# Reading a nanobody interface on a DUF2513 protein

The target is a DUF2513 domain-containing protein from Negativicutes, and the sequence here may represent just one domain. Its site combines a helix face, several strands and their neighbouring loops.

Target sequence: MKLDYDLIRDLLIKTEEMTDGVSGYVFNNYCLSFKDVERIKLRYHLKYLYNIGFIESLSKCNSTNIERLVIIDITPAGREYLDNIRNISVWNKTKSIIYKFGSPVTVSMVSNIAASLVKHSLGLG

Starting nanobody: QVQLQESGGGLVQAGGSLRLSCAASGNTFSINAMGWYRQAPGKEREFVAAIGRSGRAAYADSVKGRFTISRDNAKNTVYLQMNSLKPEDTAVYYCASGFLDYWGQGTQVTVSS

The predicted pose of the binder on its target:
């Protein structure tokens, strides 16, 4: 499944909101209620975020039982990525650059493009 | 692979306390969170508590205020301090780790009335 970088951004924002420094967030198997996103697509992206180290979770995701998924927090790496792409204007410009590039991009490339745009906006080079 | 080993289960009177331990070994570099699930006979396995590498914890409502999870990152070990135990807490307690299904063998906790 191709990565949906809008969904990744939205999931990281939601994780930060729900984990607000106090307690972990528990997803259950009938309430991965994240808008109208298909459950299979949502599970794929949450597993991806875990695998790249952007979220902390105690995972028991399989095809039949997802009540064992607990998201504890966003990681320092996930927060750094989110901070680079948090601003909607920066994010829209980042997406425009990616679409014009026309090749597959990595999370690292997305982050670097966004960071460069923020740096130029601040007059830092 | 990761191996998980629970210890500290047993028989205790209602109102008593137990402390469970779970040691992780093997390729522990991939572990970002550890925790506990429990399963009573004829029931589904249920979440009890989890703790992240940062020390942030989450609890099931049924155990909040009675159970405390902690971890020693240097030893890759998590602990579950169980106070004010009730007969309803009787179950096999499983240590769990990661988005990959790493489970221990389980440790029996029996709370007598």
């Amino acid at each position: 499944m191709k990565l949906d970088y809008d969904l990744i951004r939205d999931l990281l924002i939601k994780t930060e909101e729900m984990t607000d420094g106090v307690s972990g967030y528990v997803f259950n198997n009938y309430c991965l209620s994240f808008k109208d996103v298909e459950r299979i697509k949502l599970r794929y992206h949450l597993k991806y975020l875990y695998n790249i180290g952007f979220i902390e979770s105690l995972s028991k995701c399989n095809s039949t039982n997802i009540e064992r998924l607990v998201i504890i927090d966003i990681t320092p790496a996930g927060r750094e990525y989110l901070d680079n792409i948090r601003n909607i204007s920066v994010w829209n410009k980042t997406k425009s650059i990616i679409y014009k590039f026309g090749s597959p991009v990595t999370v690292s490339m997305v982050s670097n493009i966004a960071a460069s745009l923020v740096k130029h906006s601040l007059g830092l080079g | 692979q990761v191996q998980l080993q629970e210890s500290g289960g047993g028989l205790v009177q209602a109102g008593g306390s137990l402390r469970l331990s779970c040691a992780a070994s093997g390729n522990t570099f991939s572990i970002n969170a550890m925790g506990w699930y429990r399963q009573a006979p004829g029931k589904e396995r249920e979440f009890v508590a989890a703790i992240g590498r940062s020390g942030r914890a989450a609890y099931a409502d049924s155990v909040k205020g009675r159970f405390t999870i902690s971890r020693d990152n240097a030893k890759n070990t998590v602990y579950l301090q169980m106070n004010s135990l009730k007969p309803e807490d009787t179950a096999v307690y499983y240590c769990a780790s990661g988005f990959l299904d790493y489970w221990g063998q389980g440790t029996q906790v029996t709370v007598s009335s």

Every structure and binding outcome here comes from prediction, and none has been measured. Numbering runs sequentially along each chain rather than following an antibody scheme.

At the start, the nanobody's CDR1 loop lies by target Tyr50 and Glu56, CDR2 reaches target Ile72 and Asp73, and CDR3 sits between the target's helix and the strand carrying Ser59 and Lys60. Each round mutates the baseline, meaning the best design so far.

## CDR3 and its neighbours

Q: Round 1 puts two carboxylates into CDR3, with p.Gly98Asp and p.Leu100Asp. What happens?

A: The pair is predicted to strengthen binding and becomes the baseline. Binder Leu100 only grazes target Lys60, whereas Asp100 forms a salt bridge with it and a backbone hydrogen bond with target Cys61. Binder Asp98, like the glycine, makes little contact. Charge pairing at position 100 is the likelier explanation, though the mutations are not tested separately.

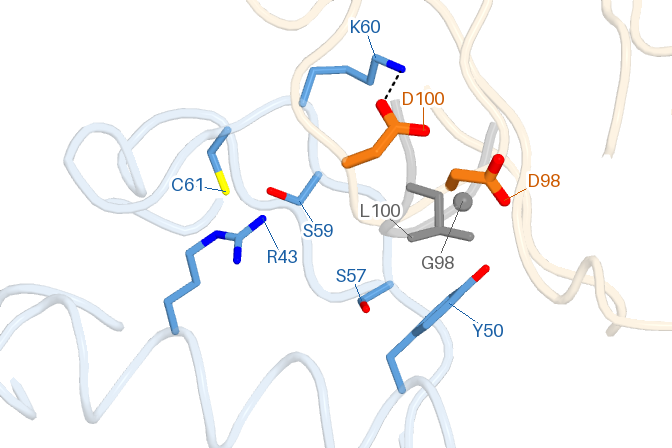
The p.Gly98Asp and p.Leu100Asp sites, with old side chains gray, new ones orange, and target residues including Tyr50, Lys60 and Cys61 blue. These views use one predicted model apiece and draw its polar contacts as dashes; some don't hold up in repeat predictions, and the text doesn't count them.

Q: What follows in round 2 from p.Ala58Thr in CDR2, with p.Ala96Met and p.Phe99Val in CDR3?

A: The set is predicted to be strongly deleterious, and the baseline stays. In that baseline, binder Ala58 rests against target Gly24, binder Ala96 against target Leu58 and Lys60, and binder Phe99 among target Leu46, Lys47, Tyr50 and Ser59. The variant cannot be placed reliably, so its contacts are unknown. Enlarging the alanines may cause crowding, while valine may leave the ring's space unfilled.

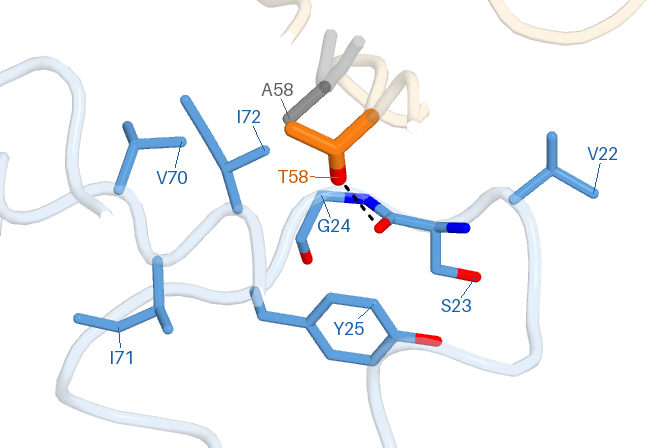
The p.Ala58Thr site beside target Ser23, Gly24, Tyr25 and Ile72.

## Around target Tyr50 and Asp73

Q: Round 3 combines p.Phe29Arg and p.Asn32Leu in CDR1 with p.Ser97Ala in CDR3. Which way does binding move?

A: It is predicted to strengthen, and all three are carried forward. Binder Asn32 touches target Tyr50 and hydrogen-bonds to the backbone of Ile55. Leu32 gives up that bond, lies against target Tyr50, Gly53 and Glu56, and bonds to Tyr50 through its backbone. Binder positions 29 and 97 have little or no contact before or after, so nonpolar cover for the tyrosine is a plausible, unproven cause. The gain comes despite binder Asp100 losing its salt bridge.

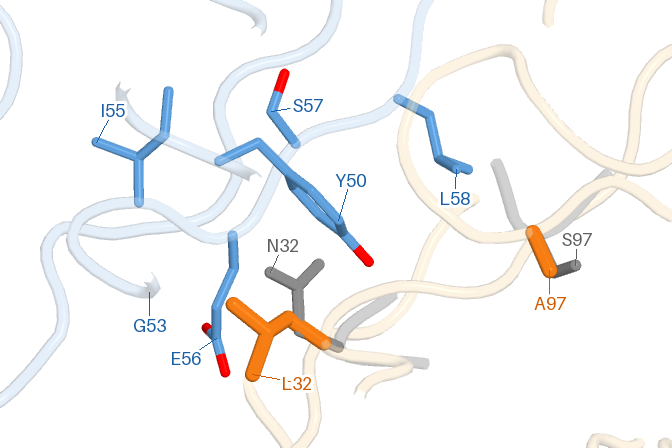
The p.Asn32Leu and p.Ser97Ala sites with target Tyr50, Gly53, Glu56 and Leu58.

Q: Round 4 exchanges one positive residue for another in CDR2. What does p.Arg56Lys do?

A: It is predicted to be beneficial and joins the baseline. Both side chains touch target Ile72 and form a salt bridge with Asp73. Lysine loses arginine's hydrogen bond to the backbone of target Val22 but settles against Gly21, and binder Glu44 gains a salt bridge to target Lys60. The smaller charged group may fit better beside this loop.

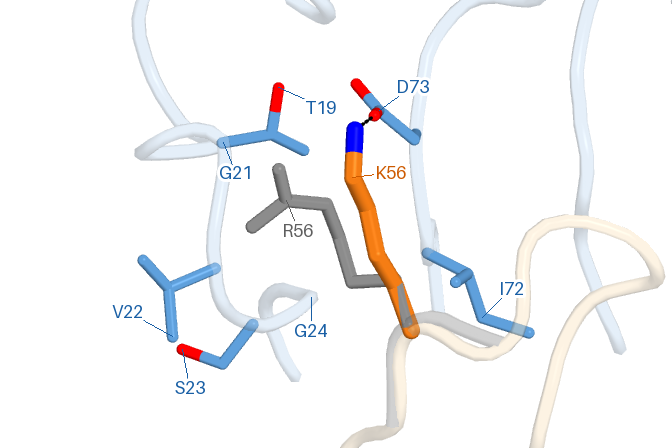
The p.Arg56Lys site among target Gly21, Val22, Ile72 and Asp73.

Q: In round 5, p.Asp98Gly returns a CDR3 position to its starting residue. How does that fare?

A: The reversal is predicted to strengthen binding and is kept, leaving only Asp100 from round 1. By now binder Asp98 hydrogen-bonds to target Lys47 and Tyr50, while glycine merely brushes the surface. However, new hydrogen bonds link binder Ser30 to target Tyr50 and binder Tyr37 to the backbone of target Leu58. Glycine may let its neighbours settle, or avoid the cost of partly burying a charge.

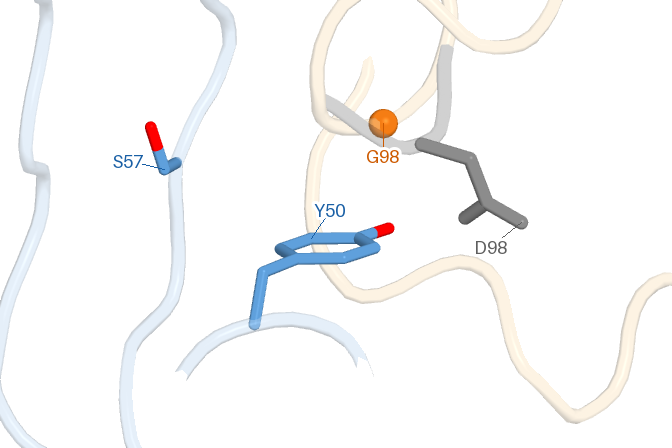
The p.Asp98Gly site next to target Tyr50 and Ser57.

## CDR2 and CDR3 along the target strands

Q: Round 6 introduces two leucines, p.Gly52Leu in CDR2 and p.Phe99Leu in CDR3. What would you expect?

A: Binding is predicted to weaken sharply, and neither is kept. Binder Phe99 occupies a pocket lined by target residues including Leu46, Tyr50, Ile66 and Leu69, while binder Gly52 skims target Glu56 and Ile72. No trustworthy arrangement emerges for the variant. Leucine could be too bulky at position 52, a poor substitute for a flat ring at 99, or both.

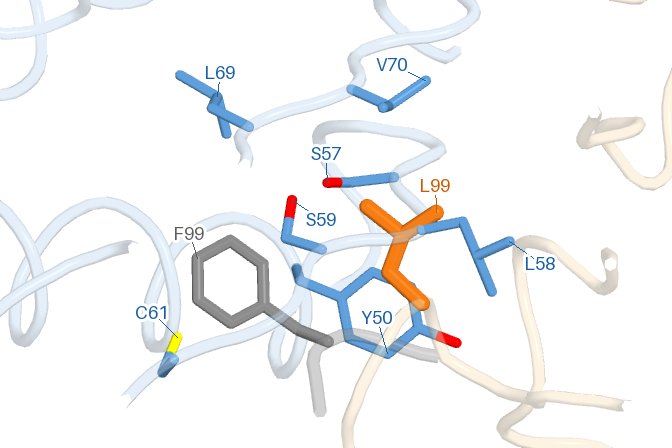
The p.Phe99Leu site, with the variant laid onto the earlier design's pose, near target Tyr50, Ser59, Cys61 and Leu69.

Q: And round 7, with p.Ser54Asn in CDR2 and p.Asp100Tyr in CDR3?

A: This pair is predicted to be highly deleterious and is dropped. Binder Ser54 hydrogen-bonds to target Glu56, and binder Asp100 to the backbone of target Ser59 and Cys61. Larger residues might disrupt these close polar contacts, but the modelled complex is too uncertain to show how.

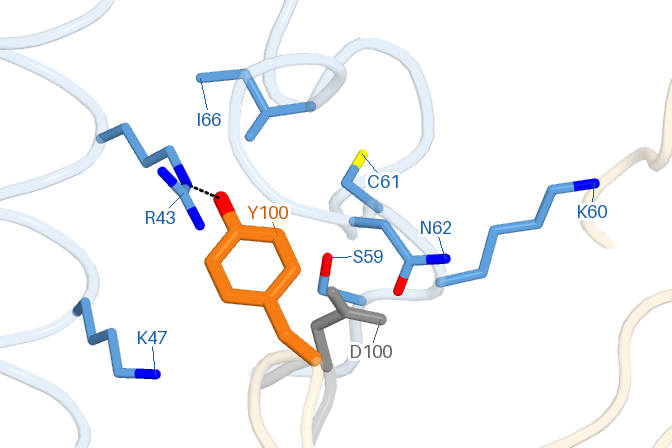
The p.Asp100Tyr site with target Ser59, Lys60 and Cys61.

Q: How does round 8 turn out, pairing p.Ser30Ala in CDR1 with p.Lys56Tyr in CDR2?

A: Much weaker binding is predicted, so the baseline holds. Binder Ala30 preserves serine's backbone bond to target Tyr50. Binder Tyr56 still touches target Asp73 but loses lysine's salt bridge and its contacts with target Gly21. The missing positive charge is the more obvious suspect, although the pair leaves that open.

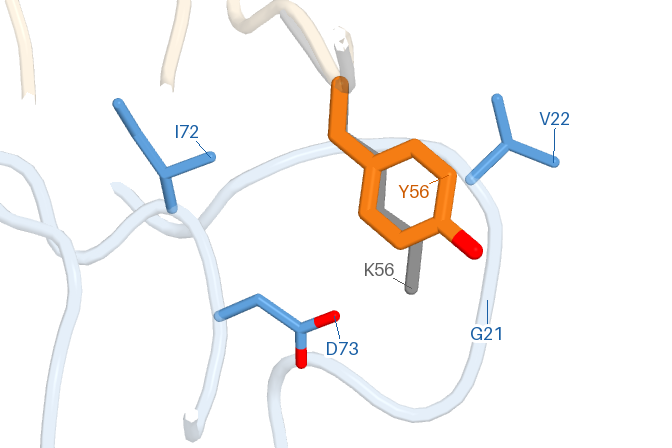
The p.Lys56Tyr site beside target Gly21, Ile72 and Asp73.

Q: Round 9 adds two acids to CDR2, p.Ile51Glu and p.Ser54Asp. What is the effect?

A: They are predicted to weaken binding greatly and are discarded. Where binder Ser54 offers target Glu56 a hydrogen bond, Asp54 brings a like charge close, which probably repels. Binder Glu51 also loses isoleucine's faint contact with target Ile72 and may contribute.

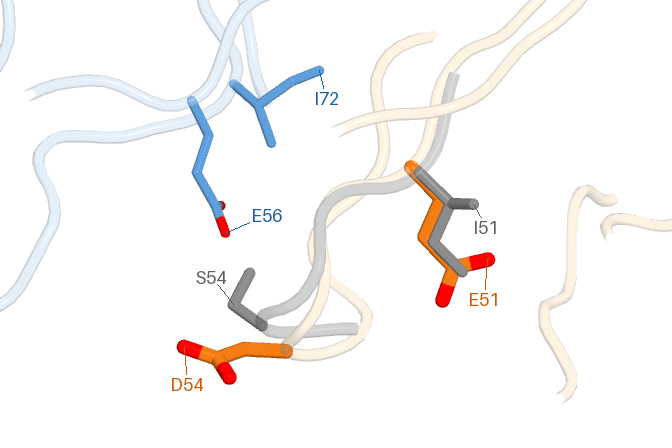
The p.Ser54Asp and p.Ile51Glu sites with target Glu56 and Ile72.

Q: What comes of round 10, with p.Ala57Val in CDR2 and p.Ala96Phe and p.Gly98Arg in CDR3?

A: The prediction is strongly deleterious, and none is retained. Binder Ala57 shares a backbone hydrogen bond with target Gly24, binder Ala96 meets target Leu58, and binder Gly98 lies lightly along the same strand. The variant has no dependable placement, perhaps because these positions leave little room for bulk.

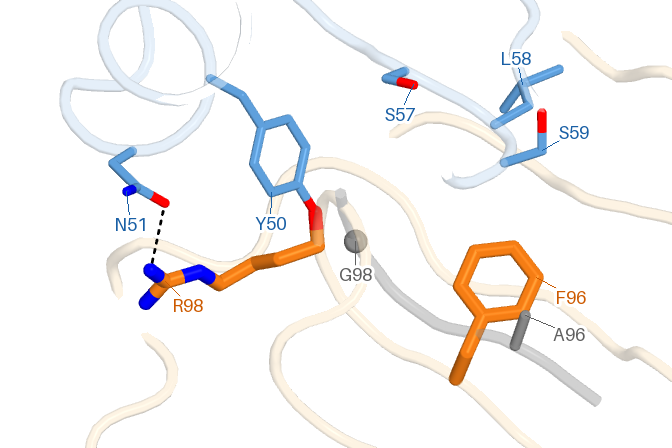
The p.Gly98Arg and p.Ala96Phe sites near target Tyr50, Ser57, Leu58 and Ser59.

## The surface around target Tyr50, Glu56 and Leu58

Q: Round 11 brings p.Leu32Ile in CDR1, with p.Ser54Val and p.Tyr59Ile in CDR2. How do these beta-branched residues fare?

A: Together they are predicted to weaken binding severely, leaving the baseline unchanged. Binder Ile32 keeps contact with target Tyr50 and Glu56 but loses Gly53 and the backbone bond to Tyr50. Binder Val54 loses serine's hydrogen bonds to target Glu56, and binder position 59 hardly participates either way. Altered shape at 32 and the missing hydroxyl at 54 could both matter.

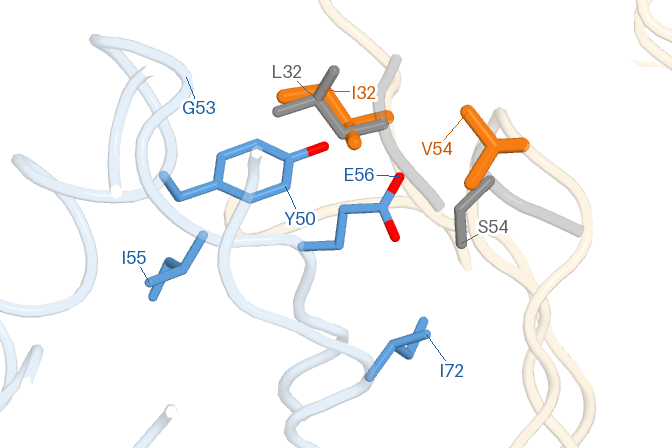
The p.Leu32Ile and p.Ser54Val sites with target Tyr50, Gly53 and Glu56.

Q: What does p.Gly35Val, at the end of CDR1, do alone in round 12?

A: It is predicted to be highly deleterious, so glycine stays. Binder Gly35 only just reaches target Leu58, and the valine variant yields no reliable complex. So faint a contact does not explain the loss. Valine may crowd the target or disturb the nanobody's own fold.

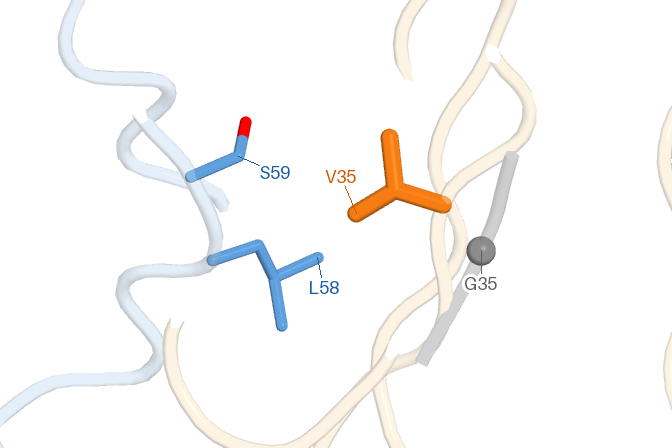
The p.Gly35Val site beside target Leu58 and Ser59.

Q: Round 13 places a long, positive side chain in CDR2 through p.Ser54Arg. What is your guess?

A: The mutation is predicted to be neutral, and the baseline keeps serine. Binder Arg54 replaces the hydrogen bonds to target Glu56 with salt bridges to Glu56 and Asp73, bonds to the backbone of target Ile74, and touches Pro76. The cost of ordering and desolvating arginine may cancel what these contacts offer.

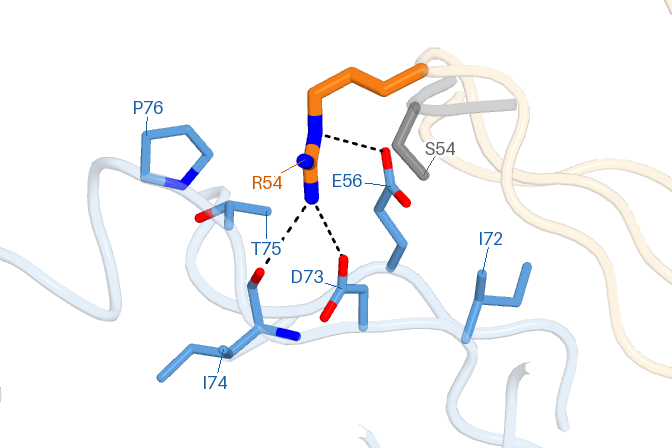
The p.Ser54Arg site with target Glu56, Asp73, Ile74 and Pro76.

Q: Round 14 tries two tyrosines, p.Leu32Tyr in CDR1 and p.Phe99Tyr in CDR3. What results?

A: Binding is predicted to weaken greatly, and both are set aside. Binder Tyr32 keeps leucine's contacts. Binder Tyr99 stays in the pocket but no longer meets target Ser57, Cys61 or Ile66, and some framework contacts disappear. The added hydroxyl may suit this largely nonpolar pocket poorly, though bulk at position 32 cannot be excluded.

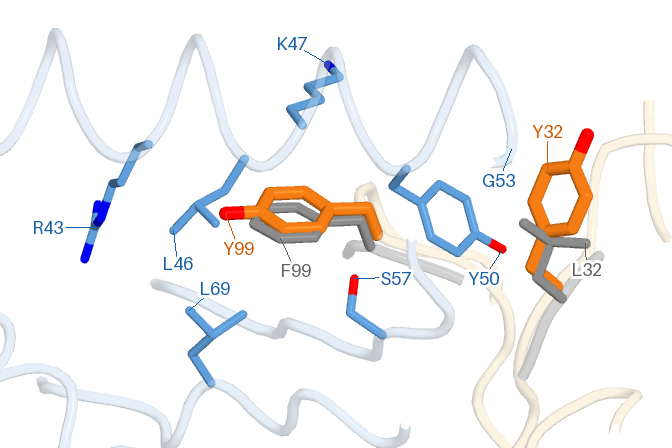
The p.Phe99Tyr and p.Leu32Tyr sites among target Leu46, Lys47, Tyr50, Gly53 and Leu69.

Q: Where does round 15 lead, with p.Leu32Ser in CDR1 and p.Lys56Val in CDR2?

A: The pair is predicted to be deleterious, though less so than the previous one, and is not adopted. Of leucine's partners, binder Ser32 retains only target Glu56. Binder Val56 touches target Gly21, Ser23 and Ile72 but cannot form the salt bridge with Asp73. Either loss could account for the result.

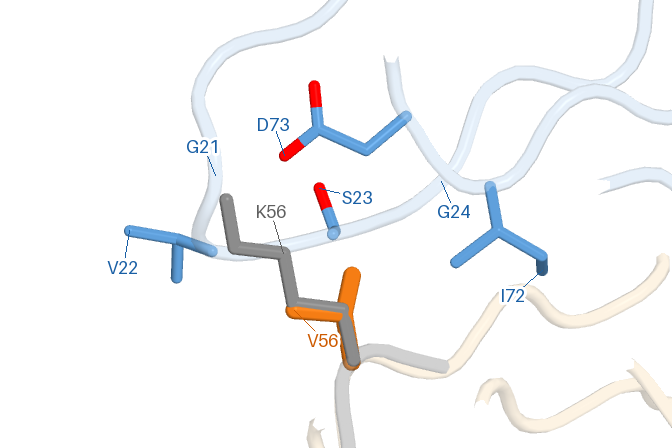
The p.Lys56Val site near target Gly21, Ser23, Ile72 and Asp73.

Q: In round 16, p.Ala50Phe puts an aromatic ring at the start of CDR2. How does binding respond?

A: It is predicted to weaken sharply, so alanine remains. Binder Ala50 sits against target Leu58 and Ile72, and phenylalanine additionally reaches Ser57 and Val70. Meanwhile, binder Ser30, Leu32 and Ala33 each lose a contact. The ring may act as a wedge that displaces CDR1.

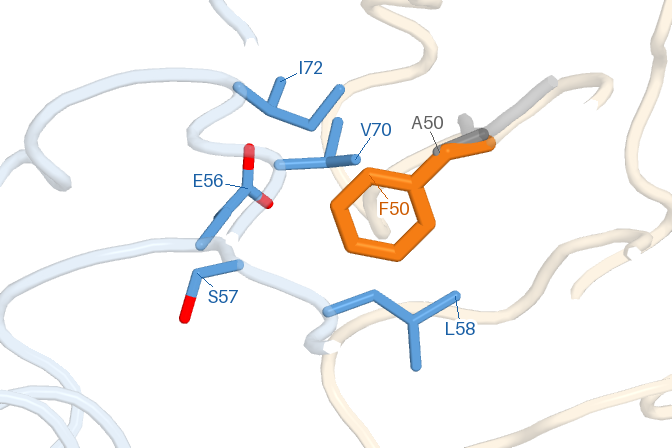
The p.Ala50Phe site with target Ser57, Leu58, Val70 and Ile72.

## The whole interface

The best design is the baseline from round 5, carrying p.Phe29Arg, p.Asn32Leu, p.Arg56Lys, p.Ser97Ala and p.Leu100Asp. Its interface is modelled with confidence, and it is predicted to bind far better than the starting nanobody.

Final nanobody: QVQLQESGGGLVQAGGSLRLSCAASGNTRSILAMGWYRQAPGKEREFVAAIGRSGKAAYADSVKGRFTISRDNAKNTVYLQMNSLKPEDTAVYYCAAGFDDYWGQGTQVTVSS

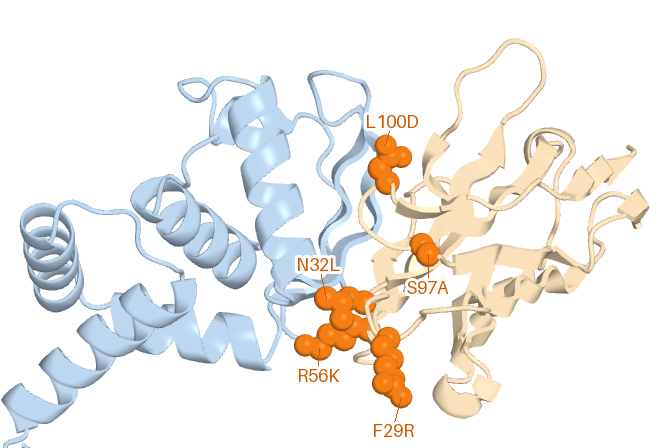
The whole final complex, with the target pale blue, the binder pale orange, and side chains that differ from the start as orange spheres.

The predictions favor a binder with phenylalanine at 99 for the pocket beside the target's helix, and leucine at 32 against target Tyr50. They favor aspartate at binder position 100, bonding to the target backbone, and a positive residue at 56, preferably lysine, facing target Asp73. Opposite target Glu56, serine and arginine serve about equally at binder position 54. Framework residues Tyr37, Arg45, Phe47 and Trp103 extend the binder's contact surface, though no round varies them.

The predictions also favor keeping binder positions 35, 50 and 98 small, each on the evidence of a single mutation. Less directly, combined mutations argue against bulk at binder positions 52 and 96, an acid at 54, an uncharged residue at 56, and replacing Leu32 or Phe99. On this surface, the favored side chain is one that fits its space while leaving its neighbours' contacts intact.